# Mutations in a minibinder for intracellular chorismate mutase

This site on the intracellular chorismate mutase of Actinomycetes posed a mixed chemical problem. Positively charged arginines lay among nonpolar methionines and leucines, on helices and an adjoining loop, so a binder had to accommodate charge and hydrophobic surface side by side. Every structure here was computed, and every verdict on binding was a prediction from a score of the modeled interface, not a measurement.

Target sequence: MTMETEQLPDIDELRQEIDRLDAEILAAVKRRTEVSQAIGKVRMANGGTRLVHSREMKVIERYSELGPDGKDLAMLLLRMGRGRLGH

Starting minibinder, 75 residues: SKEIKQRIADLEETLRLLRERKKDDEDDLKEAIEAANPNKDLIEYIKFYIQDDNEEIAETIAKIIIAKIELALSQ

Predicted structure:
Amino acid sequence: MTMETEQLPDIDELRQEIDRLDAEILAAVKRRTEVSQAIGKVRMANGGTRLVHSREMKVIERYSELGPDGKDLAMLLLRMGRGRLGH
Amino acid sequence: SKEIKQRIADLEETLRLLRERKKDDEDDLKEAIEAANPNKDLIEYIKFYIQDDNEEIAETIAKIIIAKIELALSQ
């Protein structure tokens, strides 16, 4: 909590902030998944290369700032972004 | 039954594509392991994708078997 120097905010206010952040995270993940899958389709249509790994490694590195949990989160985001071939 | 036949055809094409994707992932894994400076995070990531490939292949095979049974029972 970065606010403890003056006065701690009400728990209800903190919960409202969490709810707002969760909504933002969920929306971003949904959109990221859509964009990532669209990129994959374009690459397949254009005879894509194996550049996938260099970009995926950058995503994993970016999320490593959050520690081992961040790497796990990146792996899940990448999995969702690759999508499923079957229906 | 025309709908079932189409579903089987779609599933079999999906299975072919999945096997191609798995082969590509396996080639990537081999390359990553044999690299001069192997990267543990890259290897873990590719193994995660191969696990995902295996799960989708198994699921697709099961769907094909079920659809073929449905077709046989409908004829």

The binder met the target with its first two helices. Each variant was compared with the working design, the best one up to that point.

## R to Y at position 21, L to N at position 42

Mutating R to Y at position 21 and L to N at position 42 made the design far less likely to bind, by the model. In helix 1, binder R21 had rested against target R82 and L85, while in helix 2, L42 had covered target H53 and M57. The variant could not be placed reliably, and the effects of the two mutations could not be separated.

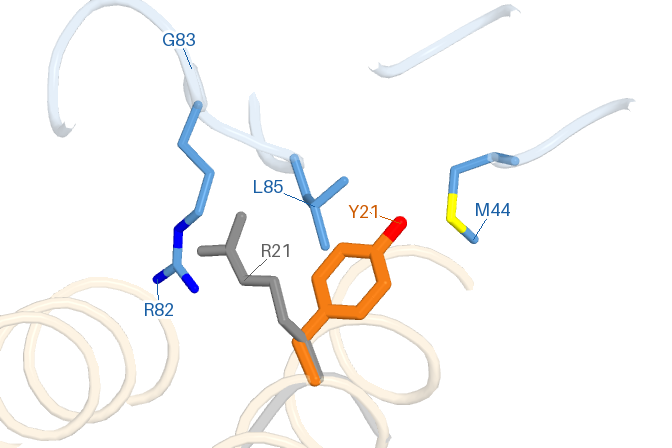
R to Y at position 21, laid onto the earlier design's pose, with the old side chain gray, the new one orange and target M44, R82, G83 and L85 blue. The close-ups each come from a single predicted structure, whose polar contacts are dashed; the text counts only contacts that most of the models share.

## D to G at position 52

The mutation D to G at position 52 was predicted to boost binding, and it entered the working design. Binder D52, in helix 2, had formed salt bridges with target R79 and R82, whereas glycine only grazed R79. However, binder F48 gained contact with target L76 and a backbone hydrogen bond to R79, and binder Y49 traded a hydrogen bond to the target L78 backbone for packing against R79. Removing the side chain may have let these aromatic neighbors settle closer.

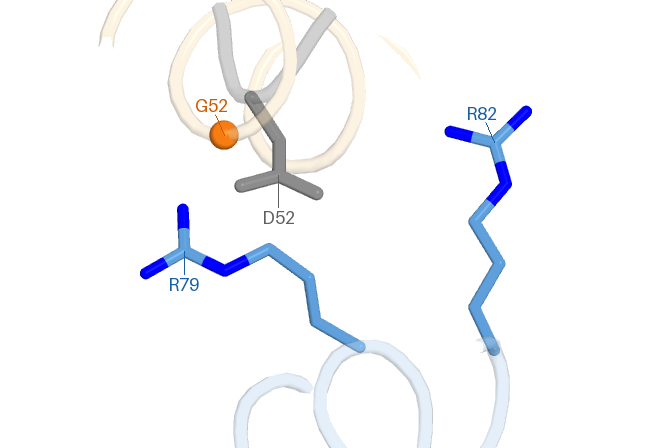
D to G at position 52, with target R79 and R82.

## R to Q at position 21, E to Y at position 56

A variant with R to Q at position 21 and E to Y at position 56 was inferior by the score. Glutamine still touched target R82 but lacked the arginine's contact with L85 and its hydrogen bond to the G83 backbone. Tyrosine stayed against target R84 but lost the glutamate's hydrogen bond to the L85 backbone. Binder L18 also left target L85, suggesting a looser hold on the loop, to which either mutation could have contributed.

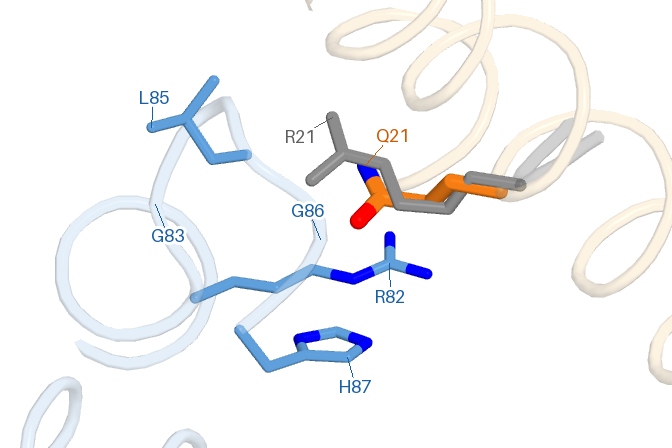
R to Q at position 21, with target R82, G83, L85, G86 and H87.

## R to A at position 21

On its own, R to A at position 21 was predicted to diminish binding sharply. The model found no dependable placement for this variant. A methyl group was probably too short to replace the arginine's packing against target R82 and L85, and it offered no hydrogen bond to G83.

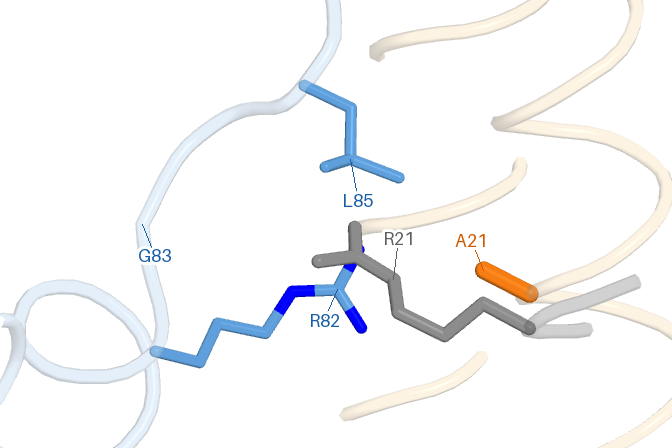
R to A at position 21, with target R82, G83 and L85.

## R to V at position 21, I to Q at position 46

Pairing R to V at position 21 with I to Q at position 46 gave a far inferior variant by the score. Its position on the target was too uncertain for new contacts to be read. Valine presumably lacked the reach to span target R82 and L85, although replacing binder I46, which had leaned on target H53, may also have mattered.

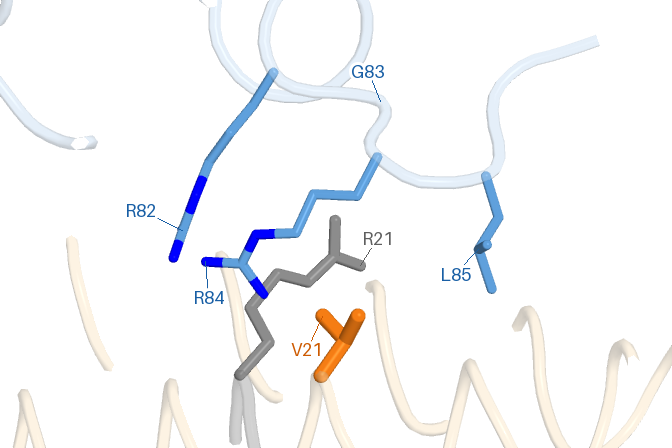
R to V at position 21, with target R82, G83, R84 and L85.

## Y to R at position 45

With Y to R at position 45, the design was less likely to bind, by the model. Binder Y45, in helix 2, had occupied a largely nonpolar patch formed by target H53, E56, M57, I60, M75 and L78. Arginine made a salt bridge with target E56 and a hydrogen bond to H53, but gave up all the methionine, isoleucine and leucine contacts. The polar gains apparently did not repay the lost packing.

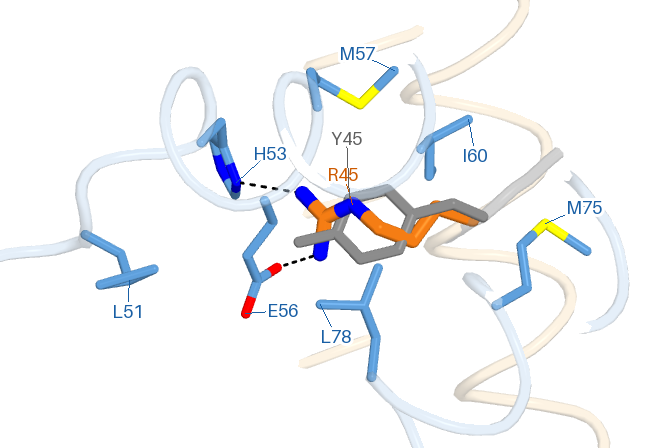
Y to R at position 45, with target H53, E56, M57, I60, M75 and L78.

## Y to L at position 45, Y to R at position 49

Together, Y to L at position 45 and Y to R at position 49 left predicted binding about the same, and the pair was not kept. Leucine retained contact with target E56, I60, M75 and L78. Binder R49 exchanged the tyrosine's packing against target L78, R79 and R82 for a salt bridge with target E56, and brought its positive charge near R82. A gain at one position could have masked a loss at the other.

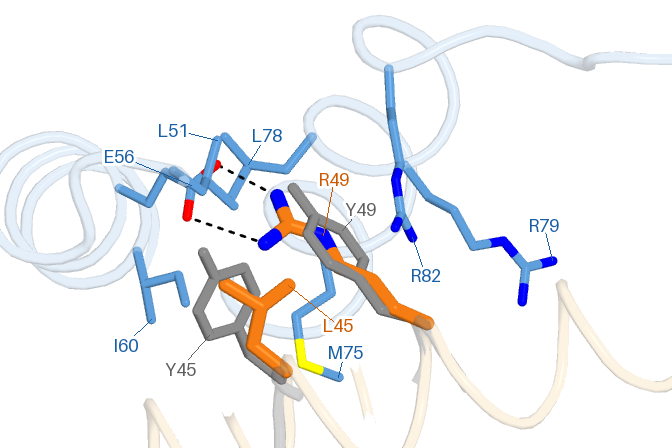
Y to L at position 45 and Y to R at position 49, with target E56, I60, M75, L78, R79 and R82.

## Y to W at position 45

The variant with Y to W at position 45 was roughly level with the working design by the score. Tryptophan kept target E56, I60, M75 and L78 and reached L51, but no longer lay against H53 or M57. The larger ring seemed to shift the packing without improving it, and tyrosine stayed.

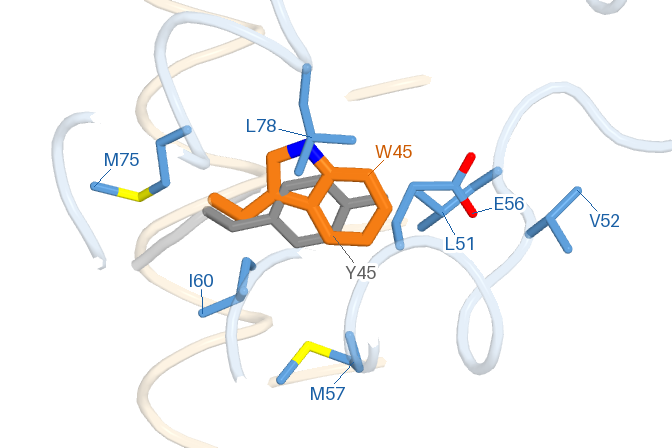
Y to W at position 45, with target L51, E56, M57, I60, M75 and L78.

## Y to F at position 45, F to Q at position 48

After Y to F at position 45 and F to Q at position 48, the design was about as likely to bind, by the model. Phenylalanine preserved most of the tyrosine's contacts, hinting that the hydroxyl was dispensable. Binder Q48 kept target M75 but lost L76 and R79, and the contacts did not explain why this cost so little. Neither mutation was retained.

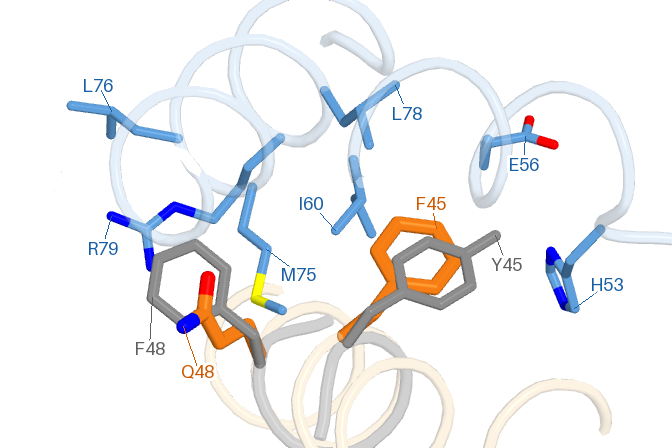
Y to F at position 45 and F to Q at position 48, with target H53, E56, I60, M75, L76, L78 and R79.

## E to N at position 44

Mutating E to N at position 44 made no clear difference to predicted binding, and glutamate remained. Asparagine removed a negative charge in helix 2 near target D72 but also lost most of the contact with M75. The two effects may have canceled.

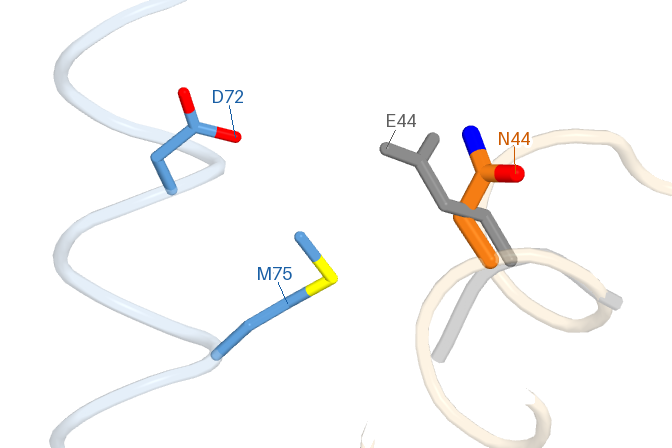
E to N at position 44, with target D72 and M75.

## D to L at position 25, E to Y at position 56

The combination of D to L at position 25 and E to Y at position 56 was predicted to diminish binding. Leucine, in helix 1, hardly reached target R82, which lost its salt bridges with both binder D25 and D53. Binder Y56 lay against target G83 and R84 without the former hydrogen bond to the L85 backbone. Depriving target R82 of acidic partners was a plausible cause, though neither mutation was tested alone.

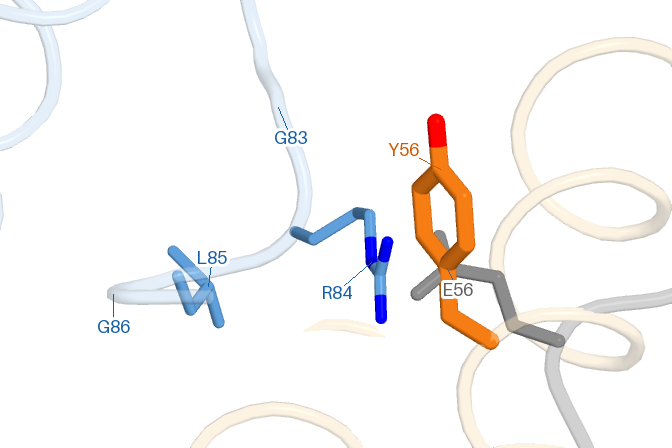
E to Y at position 56, with target G83, R84, L85 and G86.

## K to I at position 47

By the score, K to I at position 47 was about neutral, and it was not adopted. Neither side chain at this helix 2 position made lasting contact with the target, consistent with a place outside the interface.

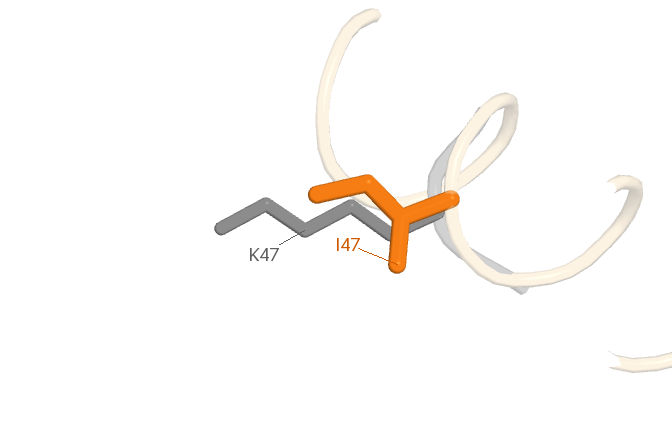
K to I at position 47, with no target residue close enough to draw.

## Q to D at position 51

Changing Q to D at position 51 left the design about as likely to bind, by the model, so glutamine stayed. Both side chains only brushed target R79 from helix 2. The added negative charge formed no salt bridge, perhaps because aspartate was too short.

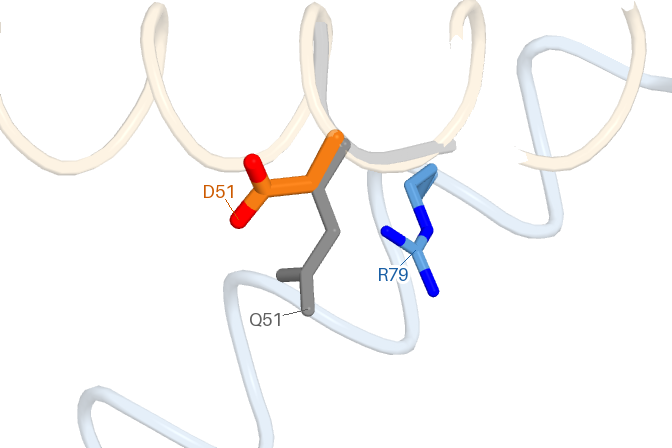
Q to D at position 51, with target R79.

## E to P at position 44, I to L at position 46

The variant carrying E to P at position 44 and I to L at position 46 was superior by the score and became the working design. Proline removed the like charge near target D72, but the new residues only skimmed their predecessors' partners, target M75 and H53 respectively. Nearby, binder N39 gained contact with target M57, and binder D41 with target I60, despite approaching the target's acidic E61.

The start of helix 2 may have reseated. Charge relief alone seemed an insufficient explanation, since asparagine at position 44 had not helped, and neither mutation could be credited separately.

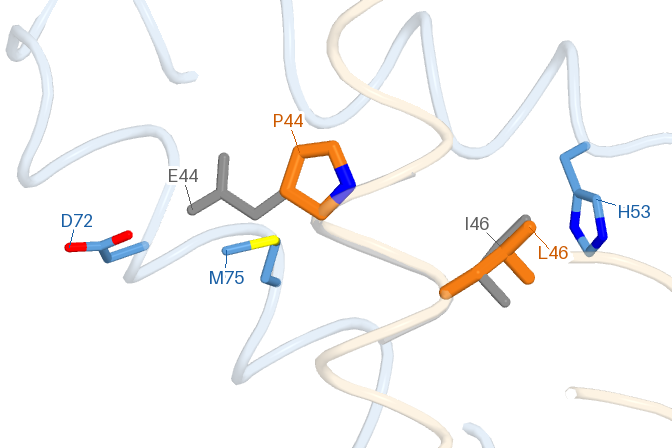
E to P at position 44 and I to L at position 46, with target H53, D72 and M75.

## Y to L at position 45

Made alone, Y to L at position 45 was predicted to boost binding and was carried forward. Leucine kept target E56, I60 and L78, gave up H53 and M57, and added M75. A compact aliphatic side chain may have fitted this patch better than a ring. Its earlier neutral result could have reflected a cost of binder R49, although positions 44 and 46 had also changed since then.

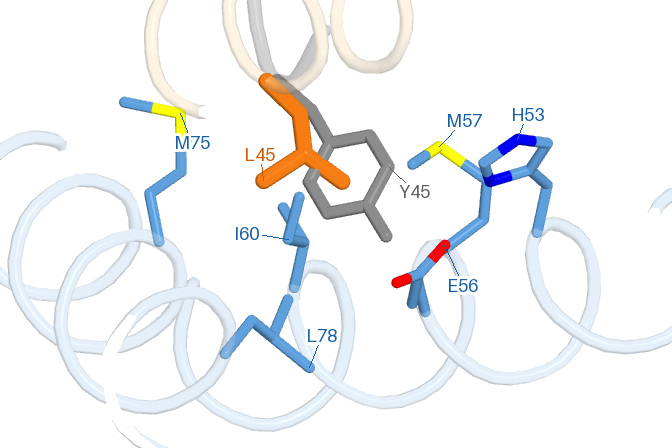
Y to L at position 45, with target H53, E56, M57, I60, M75 and L78.

## L to Y at position 42

The design became less likely to bind, by the model, with L to Y at position 42. Tyrosine kept the leucine's contacts with target H53 and M57 and added a hydrogen bond to H53, while binder D28 lost its own bond to that histidine. The bulkier ring may have disrupted a better polar pairing.

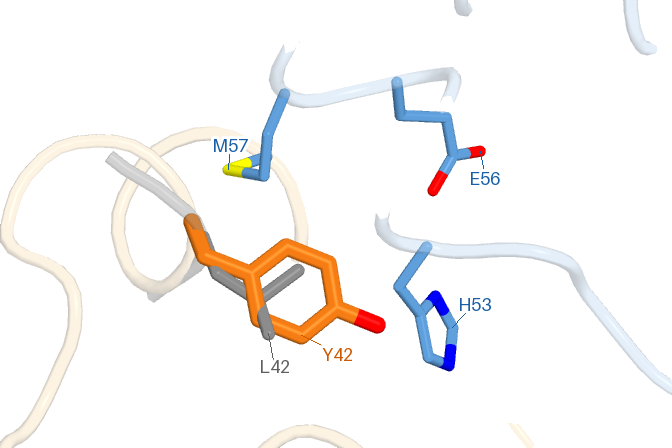
L to Y at position 42, with target H53, E56 and M57.

## R to M at position 21

The variant with R to M at position 21 was inferior by the score. Methionine preserved the packing against target R82 and L85 and removed the like charge beside R82, but lost the hydrogen bond to the G83 backbone. The setback was smaller than with alanine, suggesting that both arginine's length and its polar tip contributed.

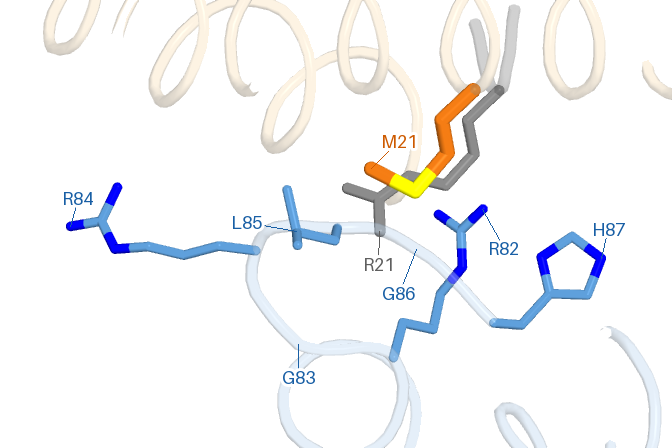
R to M at position 21, with target R82, G83, R84 and L85.

## A to E at position 62

Mutating A to E at position 62 left predicted binding essentially unchanged, and alanine was kept. Neither residue in this part of helix 2 steadily touched the target. Binder T14 lost contact with target G86, at no evident cost.

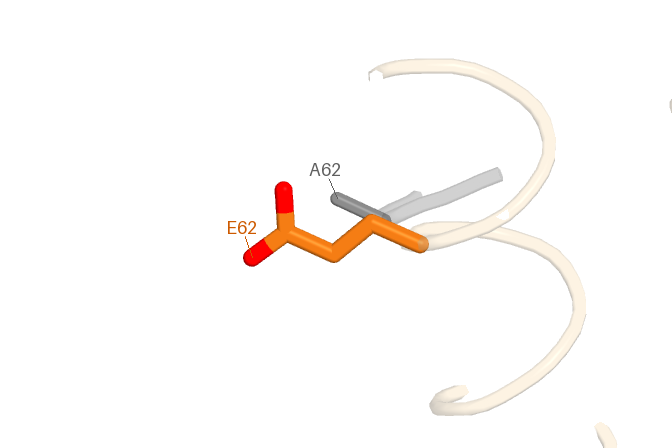
A to E at position 62, with no target residue close enough to draw.

## The combined mutations at positions 44, 45, 46 and 52

The best design carried E to P at position 44, Y to L at position 45, I to L at position 46 and D to G at position 52. It was far more likely to bind than the starting design, by the model, and its interface was predicted with confidence.

Final sequence: SKEIKQRIADLEETLRLLRERKKDDEDDLKEAIEAANPNKDLIPLLKFYIQGDNEEIAETIAKIIIAKIELALSQ

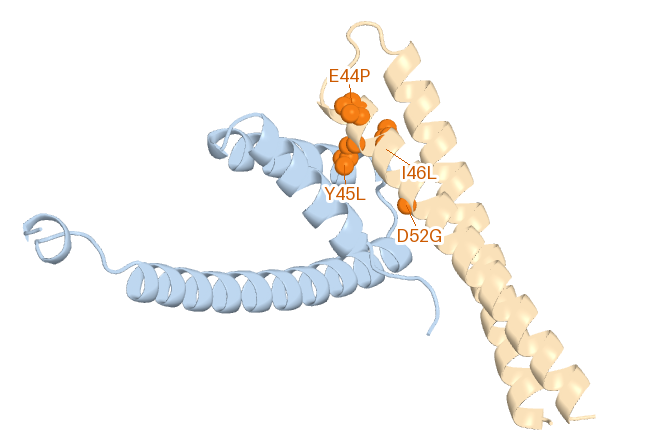
The final complex, with the target pale blue, the binder pale orange and the side chains that differ from the start as orange spheres.

The predictions favored a hydrophobic face on binder helix 2: L42 against target H53 and M57, a compact L45 against target I60, M75 and L78, and aromatic F48 and Y49 along the target helix bearing R79. Glycine was preferred to aspartate at position 52, and P44 with L46 was favored as a pair. On helix 1, position 21 called for arginine, long enough to lie against target R82 and L85 while hydrogen bonding to the G83 backbone. Acidic residues bordered these contacts, with binder D25 and D53 at target R82, D28 at target H53, and E56 and E59 at target R84.

The predictions argued against short side chains at position 21, arginine at 45 and tyrosine at 42. Less certainly, because the mutations came in pairs, they disfavored replacing the acids at 25 and 56. Overall, they favored preserving nonpolar packing and hydrogen bonds to the loop over adding salt bridges.